A tryptophan, set in a loop near the end of the chain, is the bulkiest landmark of the site examined here. It belongs to a DUF4158 domain-containing protein from the Bacillus cereus group, and the binder is a nanobody. Structures and changes in binding are all computed, with none measured.

Target: MKKNWTEDELLENFILVDIERKLIGNKTGASRLGFTVLLKYFQYEARFPVEKNDIPKTVVEYIAKQLNLSSDLFDQYRWGSEERNYTYHRKQIRDFFSLKSLLIQKESAWNNG

Starting nanobody: QVQLQESGGGLVQSGGSLRLSCAASRNILGAYRMGWYRQAPGNQRELVASIYFDGTIIYVDSVKGRFTISRDIAENTVYLQMNSLNPEDTAVYYCKGSWIGGFGIEKYWGKGTQVTVSS

Structure prediction before any mutation:
């Protein structure tokens, strides 16, 4: 992921929309921020970051602001294949993107409603 | 793989209106986000407006109240209605589409349409 982001680029690529907020759900603290950073990184790169430093600080700060969280909570997010929450969050994100037919169904309901 | 074709650009006097169209070769019902960008000579390409699949609409401050993004599912087309145009709006306007793929968001650009606003 590139290191330098303008305000308009952050808005375009990292704004949180309703379906993403529903996916984040009731997660709190470091898990809420860490999950959301993984989600938005995956949406942008089509892959998960290898390490926390793959995500620029400005991107983490932009996401944290939208969640009303300190960006420092990202440092507390437990990272790695041995972490059950980290593994679960990645699975949750992959499953979300595997359900693209759900997005088509929501669009059809929107048109009918 | 996805084709986006812009149309509706042209020459217009200040205060005038234009409507841009972006016809897509992939069903826009499945699009995560559709958007309009512009690039004036010597400048970087910049966001103008975006519409998300859930109906969320984003405008940059310089076009709020003057421009309206919309889409027509039946025509598989995204529009940008541009009113109260001024010479600073002169640019090539690009359509961008983002679709959910197996591993994330797939992004595609159109070739652009010229908008020229004379004083």
């Amino acid at each position: 992921m590139k290191k330098n982001w303008t305000e308009d680029e952050l808005l375009e690529n990292f704004i949180l929309v309703d379906i993403e907020r529903k996916l984040i759900g009731n997660k709190t603290g470091a898990s809420r921020l860490g999950f959301t950073v993984l989600l938005k990184y995956f949406q942008y790169e089509a892959r998960f970051p290898v390490e926390k430093n793959d995500i620029p600080k400005t991107v983490v700060e932009y996401i944290a602001k939208q969640l009303n969280l300190s960006s420092d909570l990202f440092d507390q997010y437990r990272w790695g294949s041995e972490e059950r929450n980290y593994t679960y969050h990645r699975k949750q994100i992959r499953d979300f993107f595997s359900l693209k037919s759900l997005l088509i169904q929501k669009e059809s309901a929107w048109n009918n409603g | 793989q996805v084709q986006l074709q812009e149309s509706g650009g042209g020459l217009v006097q200040s205060g005038g209106s234009l409507r841009l169209s972006c016809a897509a070769s992939r069903n826009i019902l499945g699009a995560y986000r559709m958007g309009w960008y512009r690039q004036a000579p010597g400048n970087q390409r910049e966001l103008v407006a975006s519409i998300y699949f859930d109906g969320t609409i984003i405008y940059v401050d310089s076009v709020k109240g003057r421009f309206t993004i919309s889409r027509d599912i039946a025509e598989n087309t995204v529009y940008l209605q541009m009113n109260s145009l001024n010479p600073e709006d002169t640019a090539v306007y690009y359509c961008k589409g983002s679709w959910i793929g197996g591993f994330g968001i797939e992004k595609y650009w159109g070739k652009g349409t010229q908008v020229t606003v004379s004083s």

Numbering runs sequentially along each chain, without an antibody scheme. Each variant is built on and compared with the incumbent, the best design so far. The first incumbent is the starting nanobody, which has no reliable docked position.

## Variant 1

Tyr32His + Tyr52Arg + Lys107Arg alters all three CDR loops, at residues with no established contacts. The variant ranks worse. It too lacks a credible pose, so no contact explains the decline.

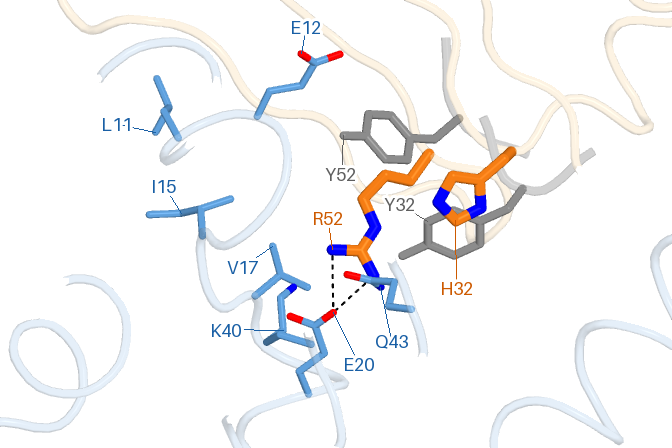
Tyr52Arg and Tyr32His with target Glu12, Ile15 and Glu20, showing old side chains in gray, new ones in orange and target residues in blue. Here and below, any dashes link polar atoms that lie close in one sampled model; the discussion ignores those that don't recur across predictions.

## Variant 2

Tyr52Phe + Gly101Tyr + Phe103Tyr + Ile105Met removes a CDR2 hydroxyl and enriches CDR3 in aromatics, again without known partners. The ranking is essentially unchanged. Docking remains uncertain, and the starting design stays.

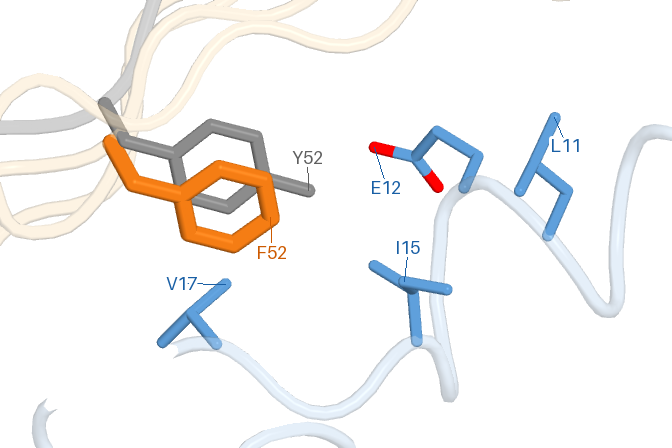
Tyr52Phe with target Leu11, Glu12, Ile15 and Val17.

## Variant 3

Asp54Gln + Ile100Val neutralizes a CDR2 charge and shortens a CDR3 side chain, neither yet placed on the target. This pair underperforms in silico, leaving no dependable interface to interpret.

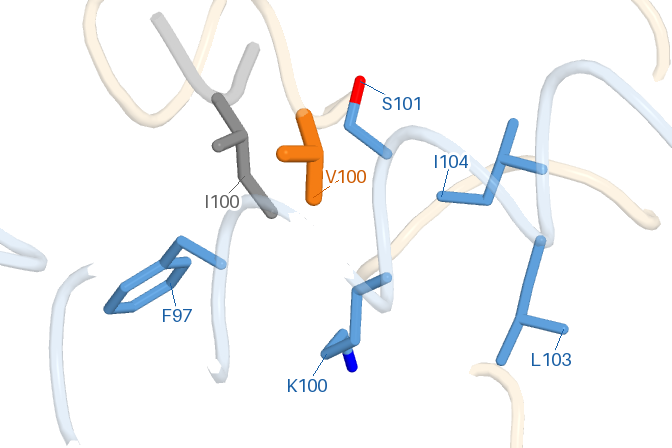
Ile100Val with target Phe97, Lys100 and Leu103.

## Variant 4

Phe53Ile + Ile100Val trims hydrophobic residues in CDR2 and CDR3 whose contacts are undefined. The variant ranks better and becomes the incumbent. A credible pose appears, with binder Ile53 against target Lys106 and binder Val100 against target Phe97, Ser98 and Leu102. Smaller branched side chains may let the loops settle, although Val100 did not help when paired with Gln54.

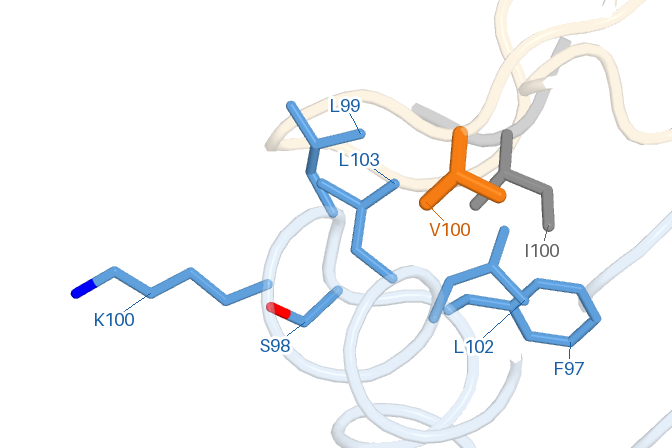
Ile100Val with target Phe97, Ser98 and Leu102.

## Variant 5

The swaps are Tyr32Glu + Ile58Leu + Val100Asn + Gly104Phe. In CDR1, Tyr32 hydrogen-bonds to target Glu20 and lies against target Gln43, Phe96 and Phe97. In CDR2, Ile58 meets target Leu11 and Ile15. In CDR3, Val100 holds its largely nonpolar patch and Gly104 grazes target Phe42 and Ala46.

The variant ranks far worse and loses its pose. Plausibly, the new glutamate repels target Glu20 and the asparagine suits its oily surroundings poorly.

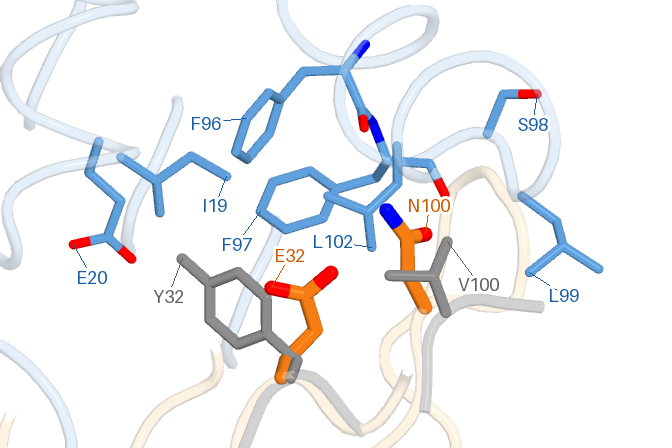
Tyr32Glu and Val100Asn laid onto the earlier pose, with target Glu20, Phe96, Phe97 and Leu102.

## Variant 6

Ile53Phe + Val100Ile + Ile105Leu + Lys107Arg reverses the inherited swaps and adds others in CDR3. There, Ile105 rests on target Gln43 and Phe97, and Lys107 hydrogen-bonds to the backbone of target Tyr44.

The result ranks worse. The pose shifts: binder Phe53 moves to target Ile19 and Lys100, while binder Tyr32 gains a hydrogen bond to target Gln43 but leaves Phe96 and Phe97. Binder Arg107 also bonds to Gln43, through its backbone, yet these polar gains apparently cannot replace the aromatic packing.

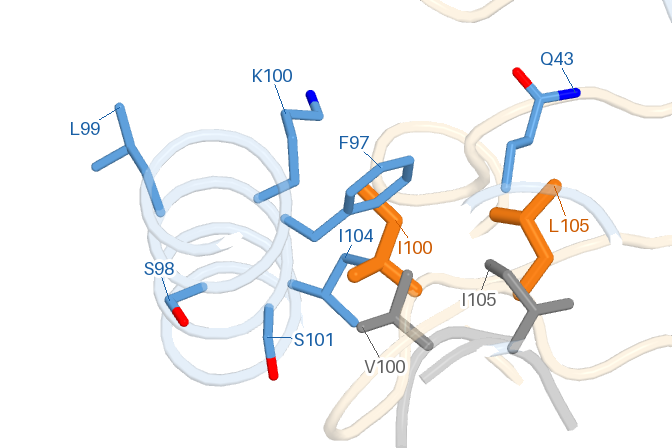
Val100Ile and Ile105Leu with target Gln43, Phe97 and Lys100.

## Variant 7

Tyr32Glu + Gly104Arg puts charges in place of the ring beside target Glu20 and the glycine skimming target Phe42. The variant underperforms by a wide margin in silico, with no reliable pose. Charge repulsion at binder position 32 or crowding at 104 could be responsible.

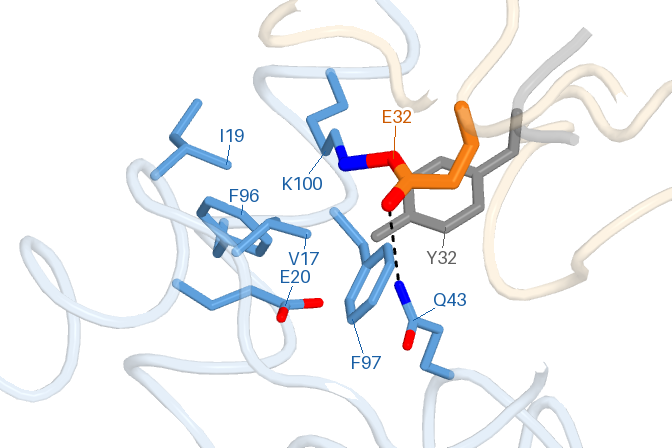
Tyr32Glu with target Glu20, Gln43, Phe96 and Phe97.

## Variant 8

Gly30Gln + Ile58Met + Lys107Tyr replaces a CDR1 glycine brushing target Lys106, the isoleucine on target Leu11 and Ile15, and the lysine bonded to target Tyr44. It ranks far worse, and docking becomes uncertain. Losing the flexible amine that reaches the target backbone is one possible cause.

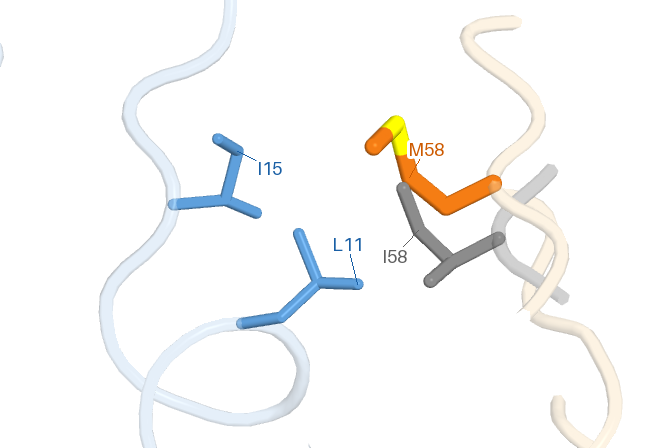
Ile58Met with target Leu11 and Ile15.

## Variant 9

Tyr32His + Ile105Tyr changes two binder residues that both lie against target Gln43 and Phe97. The pair underperforms in silico and yields no trustworthy pose. Histidine may fall short of target Glu20, while tyrosine may be too large for position 105.

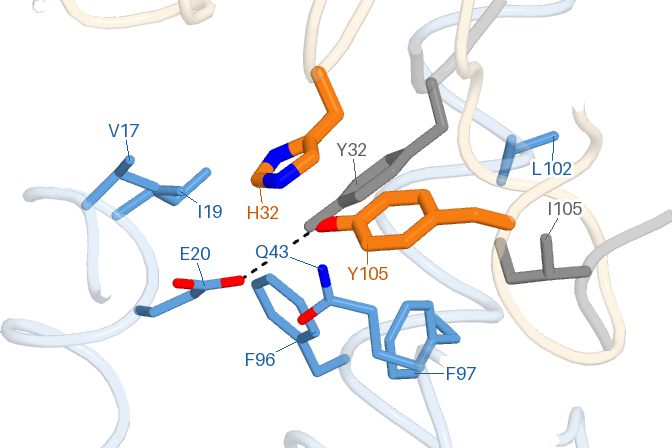
Tyr32His and Ile105Tyr with target Glu20, Gln43 and Phe97.

## Variant 10

Next comes Arg33Lys + Gly102Asp + Ile105Leu. Arg33, in CDR1, forms a salt bridge and a backbone hydrogen bond with target Glu12. Gly102, in CDR3, has no lasting partner, and Ile105 covers target Gln43 and Phe97.

The variant outperforms the incumbent in silico and replaces it. Binder Lys33 keeps only the backbone bond, Asp102 stays free, and Leu105 retains the same partners. These contacts do not explain the gain.

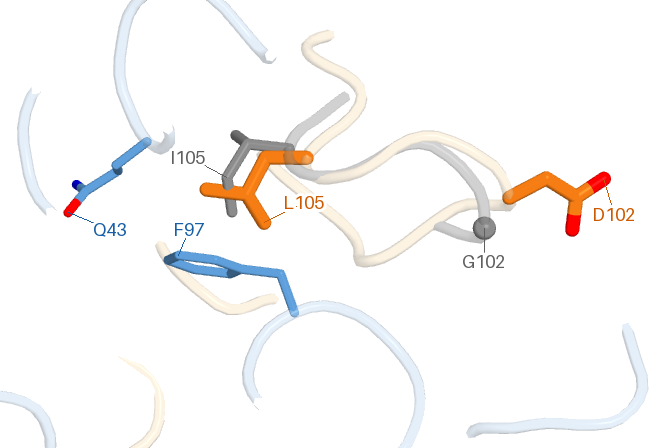
Ile105Leu and Gly102Asp with target Gln43 and Phe97.

## Variant 11

In Asp54Trp + Gly104Ile + Leu105Val, the outgoing aspartate lies against target Ile19 and hydrogen-bonds to its backbone. The glycine skims target Phe42, and the leucine meets target Gln43 and Phe97. The ranking is far worse, with no settled pose. Tryptophan cannot accept a hydrogen bond as aspartate does, and position 104 may again lack room.

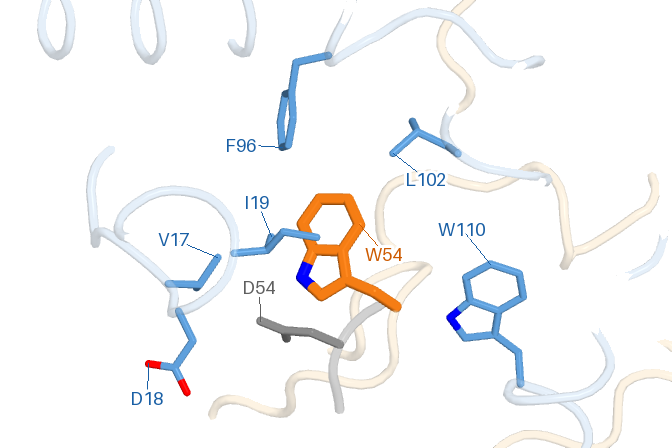
Asp54Trp with target Val17, Asp18 and Ile19.

## Variant 12

Leu29Ser + Gly30Asp + Phe103Gly concerns loosely engaged residues. In CDR1, Leu29 grazes target Trp110 and Gly30 now has no regular partner. In CDR3, Phe103 brushes target Phe42 and Ala46.

The variant ranks better and is carried forward. Binder Ser29 makes a backbone hydrogen bond to target Lys106, and binder Asp30 forms a salt bridge with it. Gly103 keeps the same faint contacts. Polar partners for the lysine probably help, though no swap is isolated.

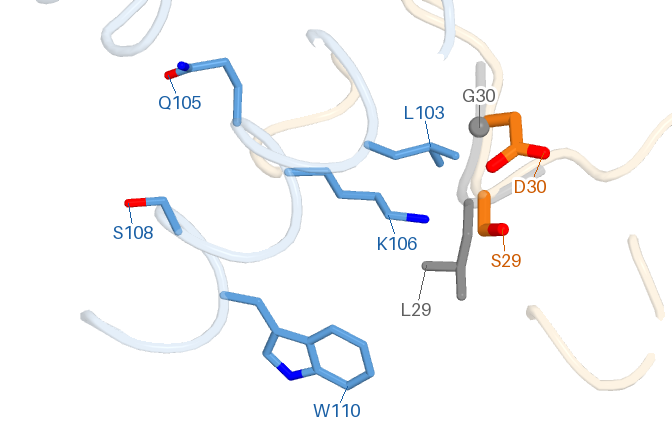
Leu29Ser and Gly30Asp with target Lys106 and Trp110.

## Variant 13

The swaps are Tyr32Phe + Tyr52Arg + Gly103Ala + Leu105Tyr. Tyr32 still bonds to target Glu20, and Tyr52 bonds to the backbone of target Glu12 while covering Ile15 and Val17. Gly103 is marginal, and Leu105 rests on target Gln43 and Phe97.

The combination ranks far worse and cannot be placed reliably. Phenylalanine lacks the hydroxyl for target Glu20, and arginine brings charge to a nonpolar patch, so either could contribute.

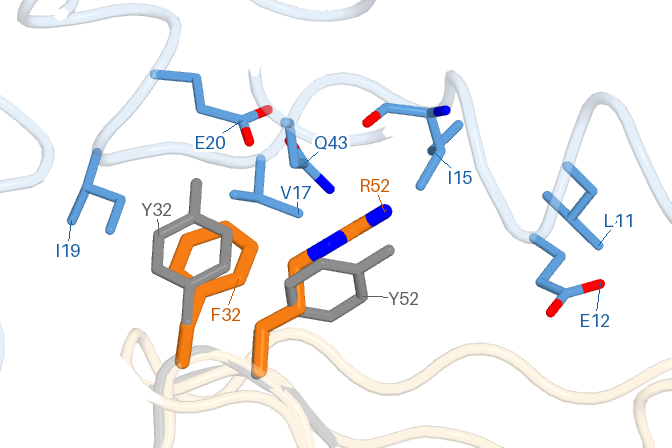
Tyr32Phe and Tyr52Arg laid onto the earlier pose, with target Glu12, Ile15, Val17 and Glu20.

## Variant 14

Lys33Arg + Asp54Gln alters two backbone-binding residues. Lys33 bonds to target Glu12, while Asp54 bonds to target Asp18 and Ile19 despite the nearby negative charge of Asp18.

The pair underperforms heavily in silico. Binder Arg33 keeps its bond, but Gln54, still touching target Ile19, bonds instead to the backbone of target Gln105. Binder Tyr52 and Leu105 also lose contacts. The short aspartate's hold on the backbone may matter more than the repulsion it brings.

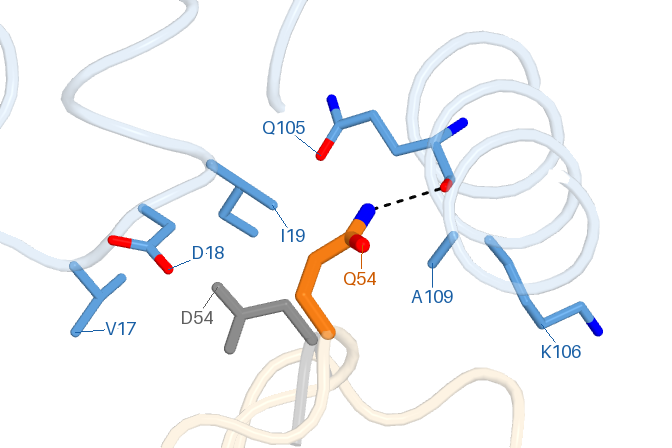
Asp54Gln with target Asp18, Ile19, Gln105 and Ala109.

## Variant 15

Thr56Ser + Ile58Val shortens CDR2 residues lying on target Val17 and on target Leu11 and Ile15, respectively. The variant ranks about level, so the incumbent stays. Binder Ser56 keeps its partner and Val58 keeps only target Leu11. Binder Tyr52 releases target Glu12 and Ile15, and binder Asp54 its bond to target Asp18, suggesting these contacts are dispensable.

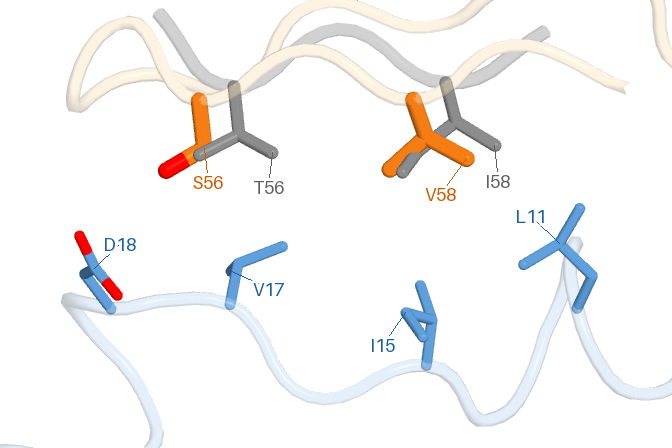
Ile58Val and Thr56Ser with target Leu11, Ile15 and Val17.

## Variant 16

Thr56Ser + Ile57Leu + Ser98Leu + Trp99Phe spans CDR2 and CDR3. Only Thr56, on target Val17, has a persistent contact. The variant outperforms the incumbent in silico and takes over.

Binder Ser56 stays on target Val17, Leu98 brushes target Gln43, and Leu57 and Phe99 remain unengaged. The pose shifts, taking binder Tyr32 off target Leu102 and binder Tyr52 off target Glu12 and Ile15. The contacts offer no clear reason, though the loops may be better shaped.

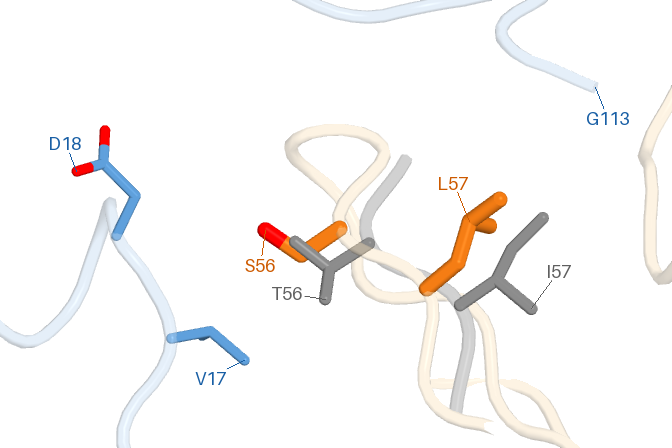
Thr56Ser and Ile57Leu with target Val17 and Asp18.

## Variant 17

Tyr32Phe + Lys33Ile + Ile53Tyr replaces the hydrogen-bond donors to target Glu20 and Glu12, along with the isoleucine on target Leu102 and Lys106. It ranks far worse, and the pose dissolves. Removing both donors while enlarging position 53 offers several likely causes.

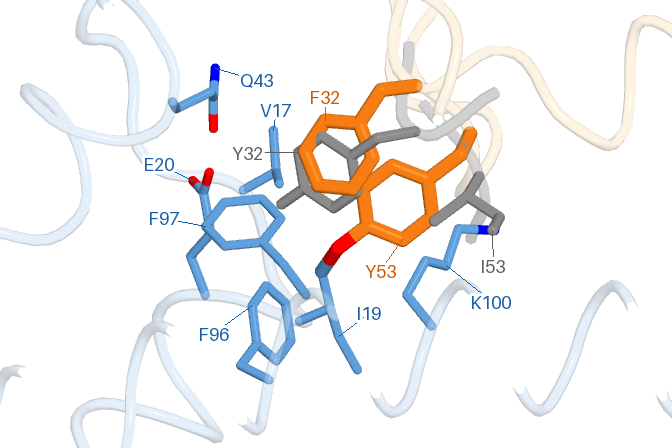
Tyr32Phe and Ile53Tyr with target Ile19, Glu20, Phe96 and Phe97.

## Variant 18

Ser29Asp + Ile58Val + Gly101Asp changes the serine bonded to target Lys106, the isoleucine on target Leu11 and Ile15, and an unengaged CDR3 glycine. The ranking barely moves, and the incumbent stays. Binder Asp29 touches target Lys106 without hydrogen bonds, Val58 keeps only target Leu11, and Asp101 finds no partner. These positions seem tolerant of modest change.

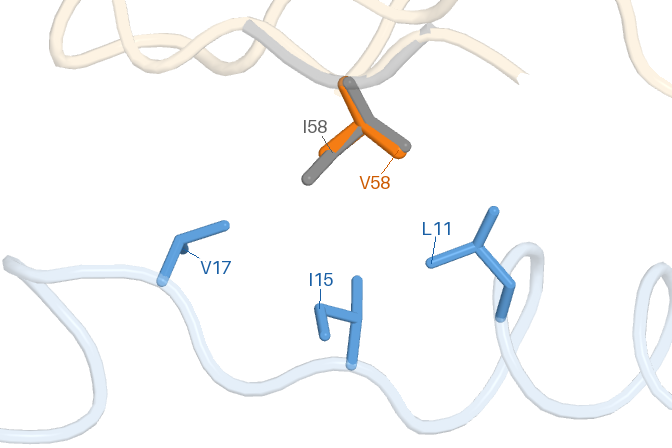
Ile58Val with target Leu11, Ile15 and Val17.

## What the target wants

The best design is variant 16, which carries the swaps of variants 4, 10 and 12 as well as its own. It ranks far better than the start and has a confidently predicted interface.

Final nanobody: QVQLQESGGGLVQSGGSLRLSCAASRNISDAYKMGWYRQAPGNQRELVASIYIDGSLIYVDSVKGRFTISRDIAENTVYLQMNSLNPEDTAVYYCKGLFVGDGGLEKYWGKGTQVTVSS

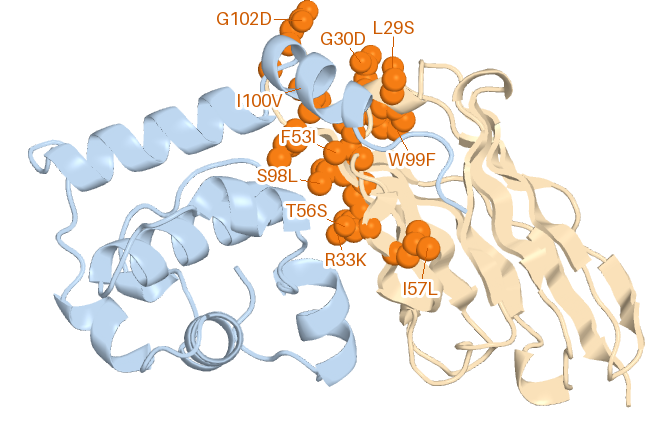
The final complex, with the target pale blue, the binder pale orange and side chains that differ from the start as orange spheres.

The predictions favor binder Tyr32, whose ring covers target Phe96 and Phe97 while its side chain bonds to Glu20. Every variant replacing it ranks worse, although always with other swaps. Around it they favor compact aliphatic residues: binder Val100 on target Phe97 and Leu102, binder Leu105 on target Phe42, Gln43 and Phe97, and binder Ile53 on target Leu102 and Lys106.

The favored polar contacts pair binder Ser29 and Asp30 with target Lys106, binder Asp54 with the target Ile19 backbone, and binder Lys107 with the target Tyr44 backbone. Target Glu12 takes binder Lys33, Lys96 and framework Tyr37, while target Trp110 rests against framework Arg71 and Ile73, neither ever varied.

Binder positions 56 and 58 tolerate slightly smaller side chains. With the caution that swaps always came in groups, the predictions argue against aromatics at binder positions 53 and 105, against replacing Asp54 with a longer neutral residue, and against adding bulk at Gly104.